Nanobody variants against a GntR-type protein

A leucine at the very end of the target chain lay among side chains from all three binding loops and the framework of the starting nanobody. The target was an HTH gntR-type domain-containing protein from Pseudomonadota, and the site combined this tail with neighboring helices. All structures here were predicted, and each reported effect reflects a model's rating of the interface rather than a measurement.

Target sequence: MADRGKRTYSRRSLHGKVAHMLGTRIMSGEYAPGALLPNEETLAGELGVSRTALREAIKVLASKGLIESRPKIGTRVRPQRVWNLLDPDILAWSLATRPVLEFIPKLLELREMVEPGAAALAARNHTPEQAEALTAAFNAMDAAPDLDAWNTADVRFHQAVMTATGNDLIASLGALIDLALSTSFDFTTKHTPAPRHGLPLHKVLLDRVLARDAEGARDAAIALLGDAKATVAQIKL

Starting nanobody: QLQLVESGGGLVQAGGSMRLSCAASRNSRIAIMGWHRQAPGKQRELVAKIWLEITVYADSVKGRFTISRDNTKNTVYLQMNSLKVEDTAVYYCAALDADTGETYWGQGTQVTVSS

Backbone model:
Amino acid sequence: MADRGKRTYSRRSLHGKVAHMLGTRIMSGEYAPGALLPNEETLAGELGVSRTALREAIKVLASKGLIESRPKIGTRVRPQRVWNLLDPDILAWSLATRPVLEFIPKLLELREMVEPGAAALAARNHTPEQAEALTAAFNAMDAAPDLDAWNTADVRFHQAVMTATGNDLIASLGALIDLALSTSFDFTTKHTPAPRHGLPLHKVLLDRVLARDAEGARDAAIALLGDAKATVAQIKL
Amino acid sequence: QLQLVESGGGLVQAGGSMRLSCAASRNSRIAIMGWHRQAPGKQRELVAKIWLEITVYADSVKGRFTISRDNTKNTVYLQMNSLKVEDTAVYYCAALDADTGETYWGQGTQVTVSS
């Protein structure tokens, strides 16, 4: 329960807010790959922050691999090819600066590569506690009184499947997928107002996982993703 | 302003093939590109659209038409095979701006399929 406390990186701290501003500027291209940042005095003045807060924010960005400092040369944005978009802060900054319509099909591609295999592993590997979590997430979807509750339960169900794989690397990747899904919900909710038609497909996936039917679970996940793809394809041109 | 320029239309024999092209005139974040058509006396209808790897086709053209996109040129293509007289229409390129959600239209190109 306390794993997300103030001891981790905080977006509400002053240097956390500065790191967010600079990270967003890098992801948007305002500070282009390869470009030198303004010196600390100039940049602190432009941002209206102390040099101490700026220096701490620069340490955060450097530790994430977005920038590098060289003595007597300055601080430079690293090439885009080395940016780790699997870092949750970098992903969030990237999503904040990109049109959601550009991002949605890329997210679907990632999900299609990952989620069917994860479903098959979840069928093989789930524990009784994980089976309970899967069932509870499905029941929350079934009982959802509105779209916000539906979306929350949908993410919870996806997390439960990824956790049930028994592979913590897959669960971590699932958390990144969930961040991207949550970011896109405002758009998808406006354009697909009847999400409950997907409930039977979630039930098939749940049943296949609980039955330890790995290939049936894989196929159910493919069908569920096919429905998600068909739904977003309805966006008018 | 974003401008869309269609090319490739004209007269073709039934059973033949034709390729339409549509280029966007400037660099903008275009999410979805595609084609609509309007036959005489009928309403404009979607023919095909492409959104990254997601493609949608009208039932009447599935298996005969293929949409593709070259993002480096901001250009969409419609390959039309096994053409029928019923495919005769003005074909309009369309593009959805990713930032505004607005749809932009080309001026249209005539495709006439003779029997």

Residues are numbered sequentially along each chain, not by an antibody scheme. The terminal leucine, Leu237, touched binder Ile32, His36, Lys49 and Ala94, while binder Trp51 reached across target Leu101, Ile104, Pro105, Val232 and Ile235. Each step was made from, and compared with, the best design so far, called the baseline. All edits refer to the binder.

The first step was Leu96→Trp in CDR3, where the leucine only grazed target Leu101 and Leu237. The variant ranked far lower. The model could not place it reliably, so its contacts were unknown, but a rigid double ring may have been too bulky beside the target's tail.

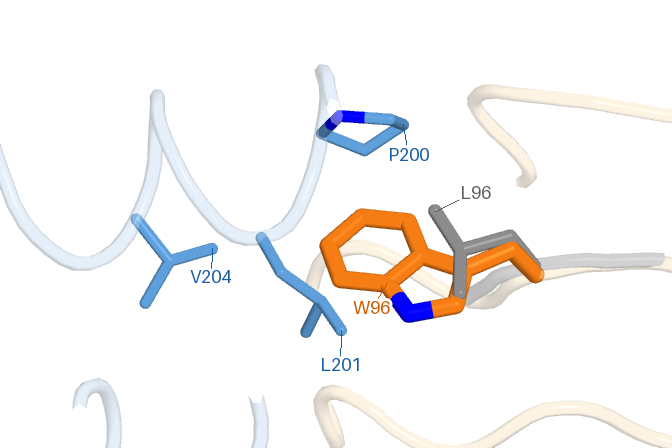
Leu96→Trp with the old binder laid onto the new pose, showing the old side chain in gray, the new one in orange and target Pro200, Leu201 and Val204 in blue. In every panel, a dashed line is a polar contact in that particular model; the text counts only contacts that most of the models share.

Val56→Gln changed a CDR2 residue in marginal contact with target Ala233. This was predicted to weaken binding, and no dependable pose emerged. So faint a contact hardly explained the loss, although valine favors extended strands and may have supported the local backbone.

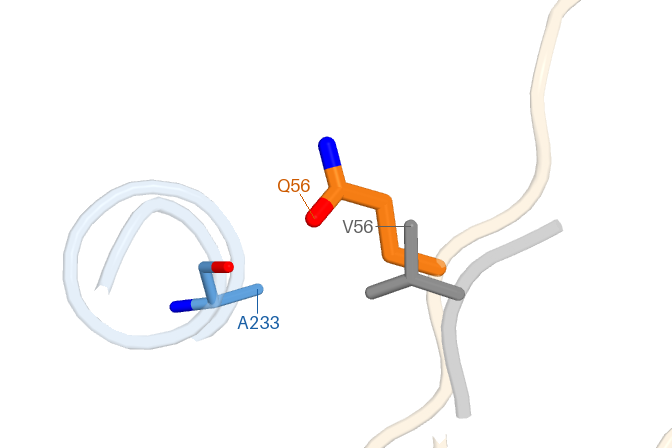
Val56→Gln beside target Ala233.

Next came Gly101→Glu in CDR3, at a glycine with no consistent target contact. The edit was computed to be favorable and entered the baseline. The new glutamate rested against target Leu101. Its methylene groups probably covered some of that hydrophobic side chain, and replacing a flexible glycine may also have steadied the loop.

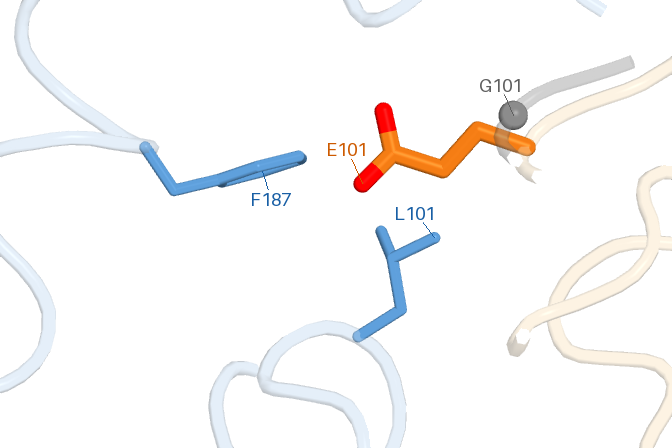
Gly101→Glu with target Leu101 and Phe187.

Ala94→Met lengthened a CDR3 side chain that sat against target Leu237. By the model, this variant was far less likely to bind, and its position on the target was uncertain. Alanine's single methyl group probably left room for the terminal leucine that methionine would have filled.

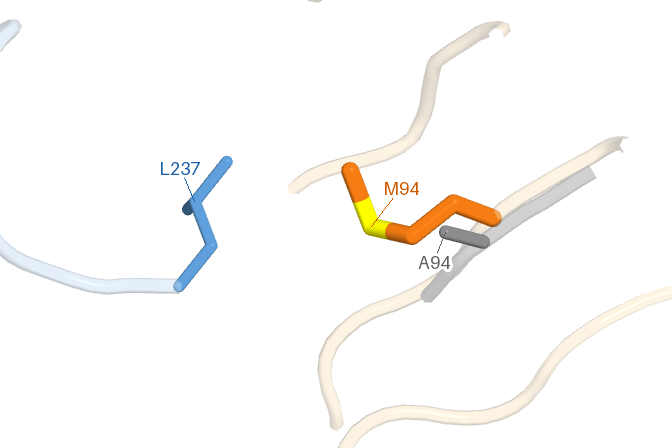
Ala94→Met beside target Leu237.

Ile32→Leu + Ala94→Leu altered two residues touching target Leu237, one in CDR1 and one in CDR3. The pair ranked far below the baseline and gave no trustworthy pose. Crowding at position 94 would fit both this result and the methionine one, but the altered branching at position 32 could also have contributed.

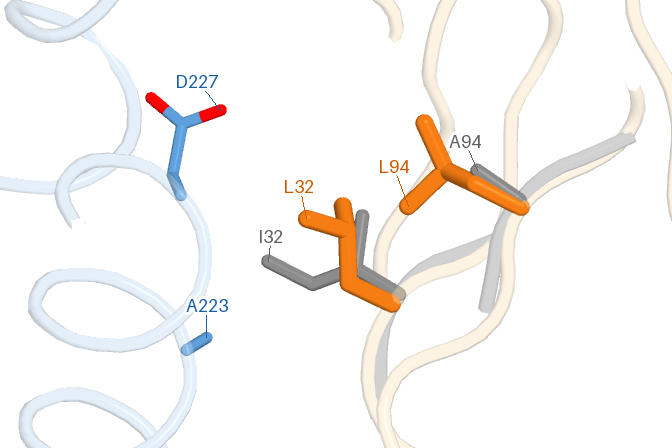
Ile32→Leu + Ala94→Leu with the old binder laid onto the new pose, near target Ala223 and Asp227.

Ala98→Gly removed a CDR3 methyl group that lay against target Pro99. The change was predicted to impair binding. Glycine merely brushed target Pro99 and Leu101, which suggested that the small hydrophobic contact had been useful. Added loop flexibility may have carried a cost too.

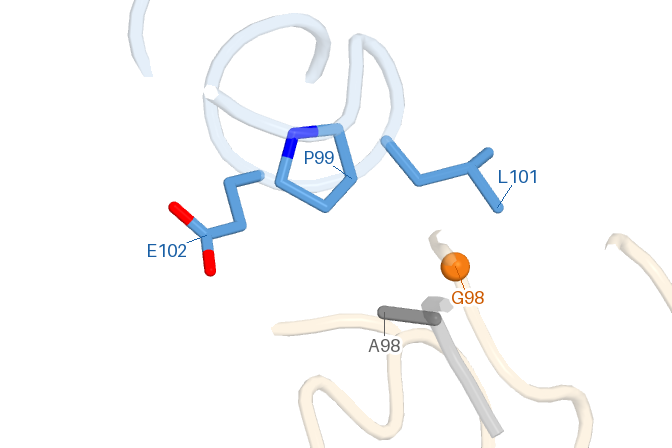
Ala98→Gly with target Pro99, Leu101 and Glu102.

In Asp99→Ile + Glu101→Asp, the original aspartate had only skimmed target Pro99, while the glutamate leaned on target Leu101. This combination was computed to be unfavorable, with a pose too uncertain for contacts to be read. A shorter side chain at binder position 101 might have fallen short of the leucine, though its effect could not be separated from that of the isoleucine.

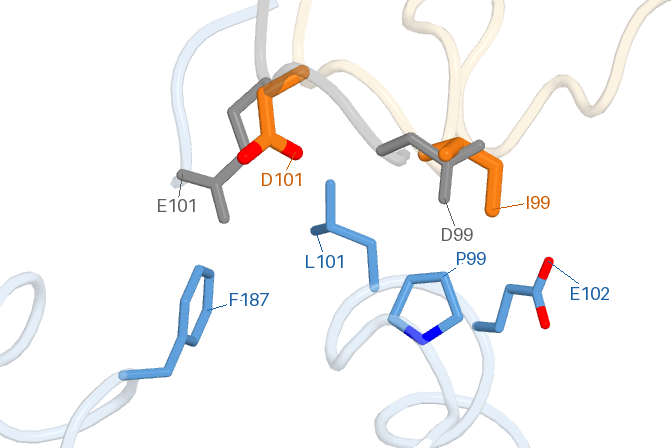
Asp99→Ile + Glu101→Asp with target Pro99, Leu101, Glu102 and Phe187.

Leu96→Tyr replaced a leucine that, in the current baseline, lightly touched target Leu101, Ile235, Lys236 and Leu237. Binding was predicted to weaken sharply, and the model settled on no reliable arrangement. Together with the tryptophan result, this suggested that a broad aromatic ring fitted poorly here.

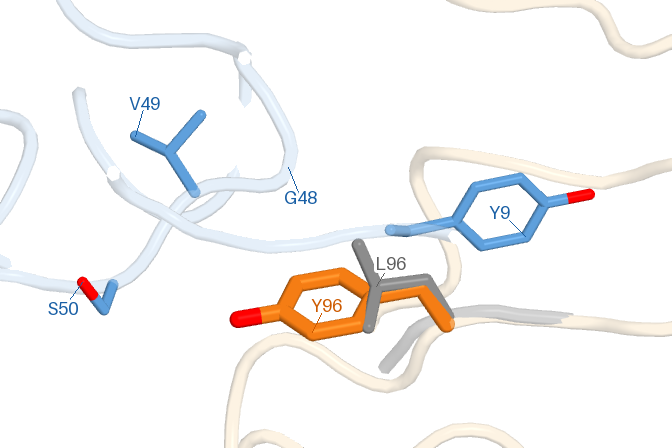
Leu96→Tyr with the old binder laid onto the new pose, near target Tyr9, Gly48, Val49 and Ser50.

Ala95→Pro edited the adjacent CDR3 residue, which had little contact with target Leu237. It ranked far lower, without a credible pose. Proline restricts the backbone and lacks an amide hydrogen, so it may have distorted the base of the loop next to binder Ala94.

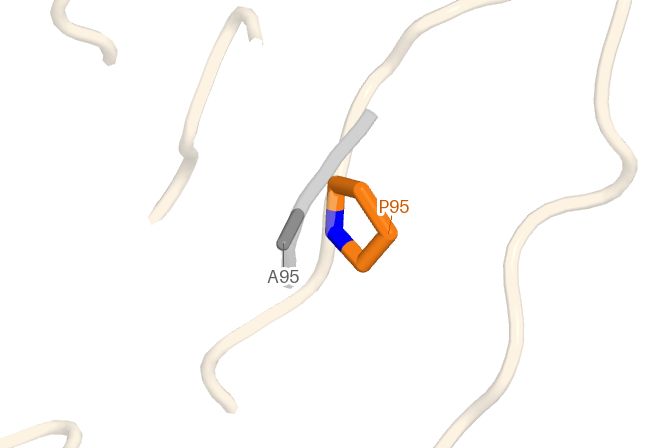
Ala95→Pro with the old binder laid onto the new pose and no target residue close enough to be drawn.

In CDR2, Leu52→Tyr changed a residue lying against target Pro105, Lys106 and Glu109. The edit was predicted to strengthen binding greatly, and it joined Gly101→Glu in the baseline. Tyrosine kept those contacts and added a hydrogen bond to Glu109, while binder Glu53 no longer sat close to that like charge. The likely advantage was a ring that covered the helix surface while carrying a polar tip toward the acid, perhaps helped by reduced repulsion.

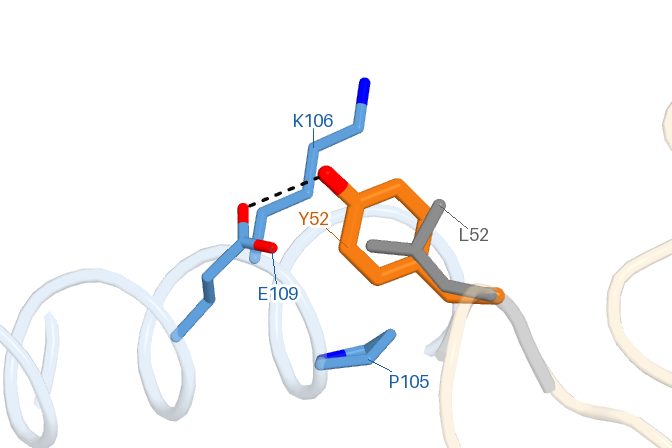
Leu52→Tyr with target Pro105, Lys106 and Glu109.

Arg29→Asn replaced a CDR1 arginine that touched target Pro99 and formed a salt bridge with target Glu102. The ranking was essentially unchanged, so arginine stayed. Asparagine made a hydrogen bond to Glu102, and binder Glu101 lost its contact with target Leu101. One polar interaction apparently stood in for another, implying that the salt bridge was not essential.

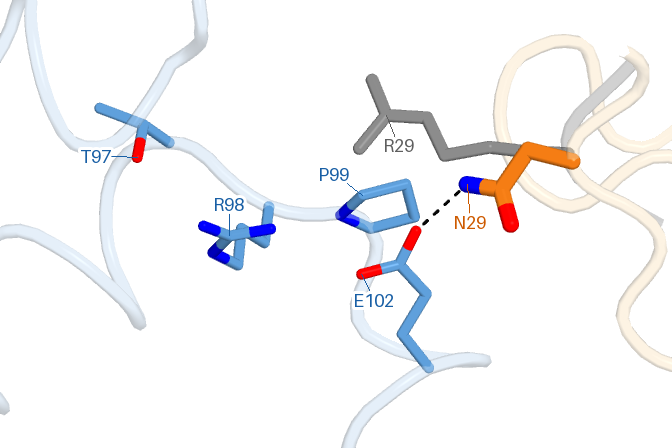
Arg29→Asn with target Thr97, Arg98, Pro99 and Glu102.

Asp99→Tyr put a ring where the aspartate had scarcely reached target Pro99. This variant ranked about level with the baseline and was not carried forward. Tyrosine settled against the proline and binder Ala98 gained contact with target Glu102, but binder Arg29 lost both its packing and its salt bridge. The gains and losses may have canceled.

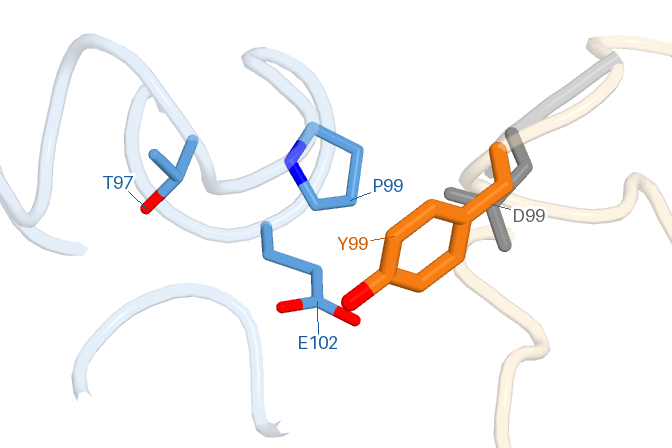
Asp99→Tyr with target Thr97, Pro99 and Glu102.

Asp99→Arg + Glu101→Tyr exchanged two acidic CDR3 residues, the first at the fringe of target Pro99 and the second against target Leu101. The model made this design less likely to bind. Arginine did contact Pro99, and tyrosine reached target Leu101 and Phe187, while binder Arg29 lost contact with Pro99. The added packing did not explain the decline. Competition between the two arginines was one possibility, but neither edit was tested alone.

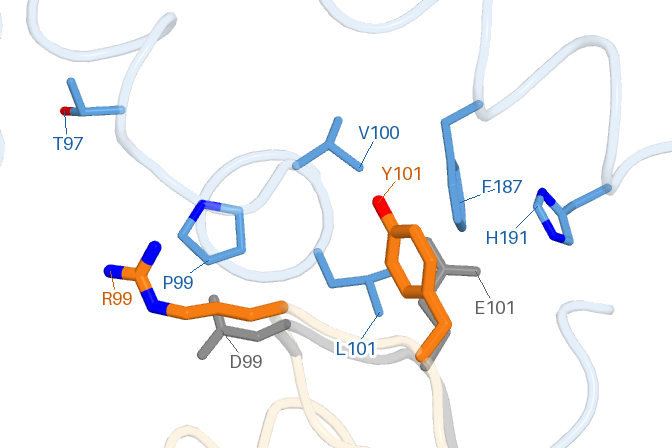
Asp99→Arg + Glu101→Tyr with target residues including Pro99, Leu101 and Phe187.

Glu53→Asn + Leu96→Lys changed a CDR2 glutamate that just reached target Glu109 and a CDR3 leucine that now rested on target Leu101. Together they were predicted to improve binding, and both were kept. Asparagine only grazed target Pro105 and Glu109. Lysine lay along target Leu101, Ile235 and Leu237 and hydrogen-bonded to the backbone of target Lys236, although binder His36 lost a hydrogen bond to the Leu237 backbone. A slim, flexible chain with a polar end may have fitted where rings had not, and removing an acid near Glu109 may also have helped. Neither edit could be credited separately.

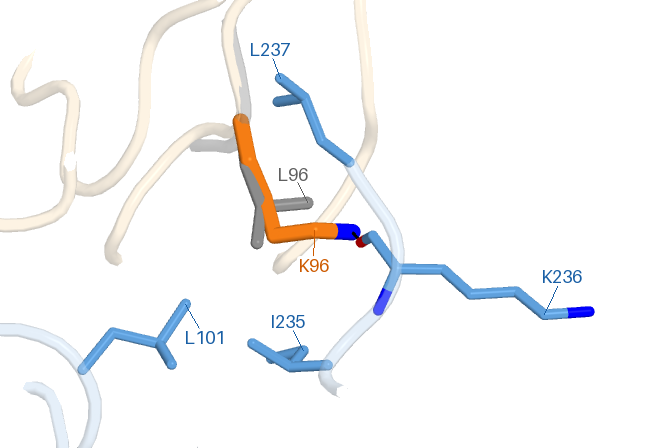
Leu96→Lys with target Leu101, Ile235, Lys236 and Leu237.

The best design overall carried Leu52→Tyr + Glu53→Asn + Leu96→Lys + Gly101→Glu. It ranked far higher than the start, and its interface was predicted with confidence.

Final nanobody: QLQLVESGGGLVQAGGSMRLSCAASRNSRIAIMGWHRQAPGKQRELVAKIWYNITVYADSVKGRFTISRDNTKNTVYLQMNSLKVEDTAVYYCAAKDADTEETYWGQGTQVTVSS

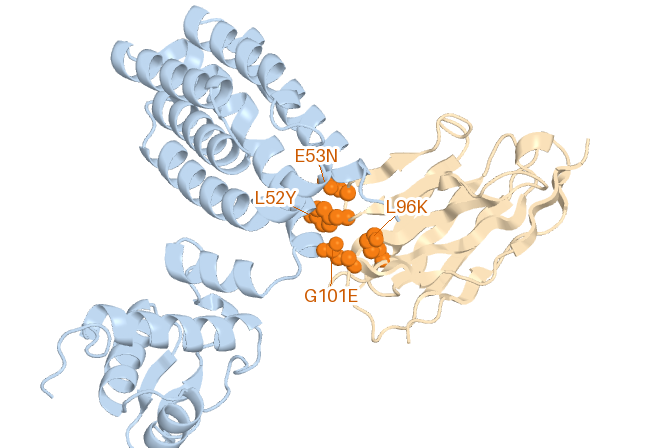
The final complex, with the target in pale blue, the binder in pale orange and the side chains that differ from the start as orange spheres.

The predictions favored a binder that held the target's tail and covered the neighboring helix. Binder Ile32, His36, Lys49 and a small Ala94 surrounded target Leu237, with Lys49 also hydrogen-bonding to the backbone of target Ala233 and Ile235. Binder Trp51 spanned the hydrophobic center and bonded to the backbone of target Leu101. His36, Lys49 and Trp51 were never edited, so their importance was inferred from contacts alone.

Around that core, the model preferred a binder with a hydrogen-bonding aromatic at position 52, alanine over glycine at 98, glutamate over glycine at 101, and a flexible lysine at 96 paired with a neutral asparagine at 53. Positions 29 and 99 each tolerated a single edit without benefit. The changes to avoid, by these predictions, lay mainly near the terminal leucine: larger side chains at binder position 94, proline at 95 and aromatic rings at 96.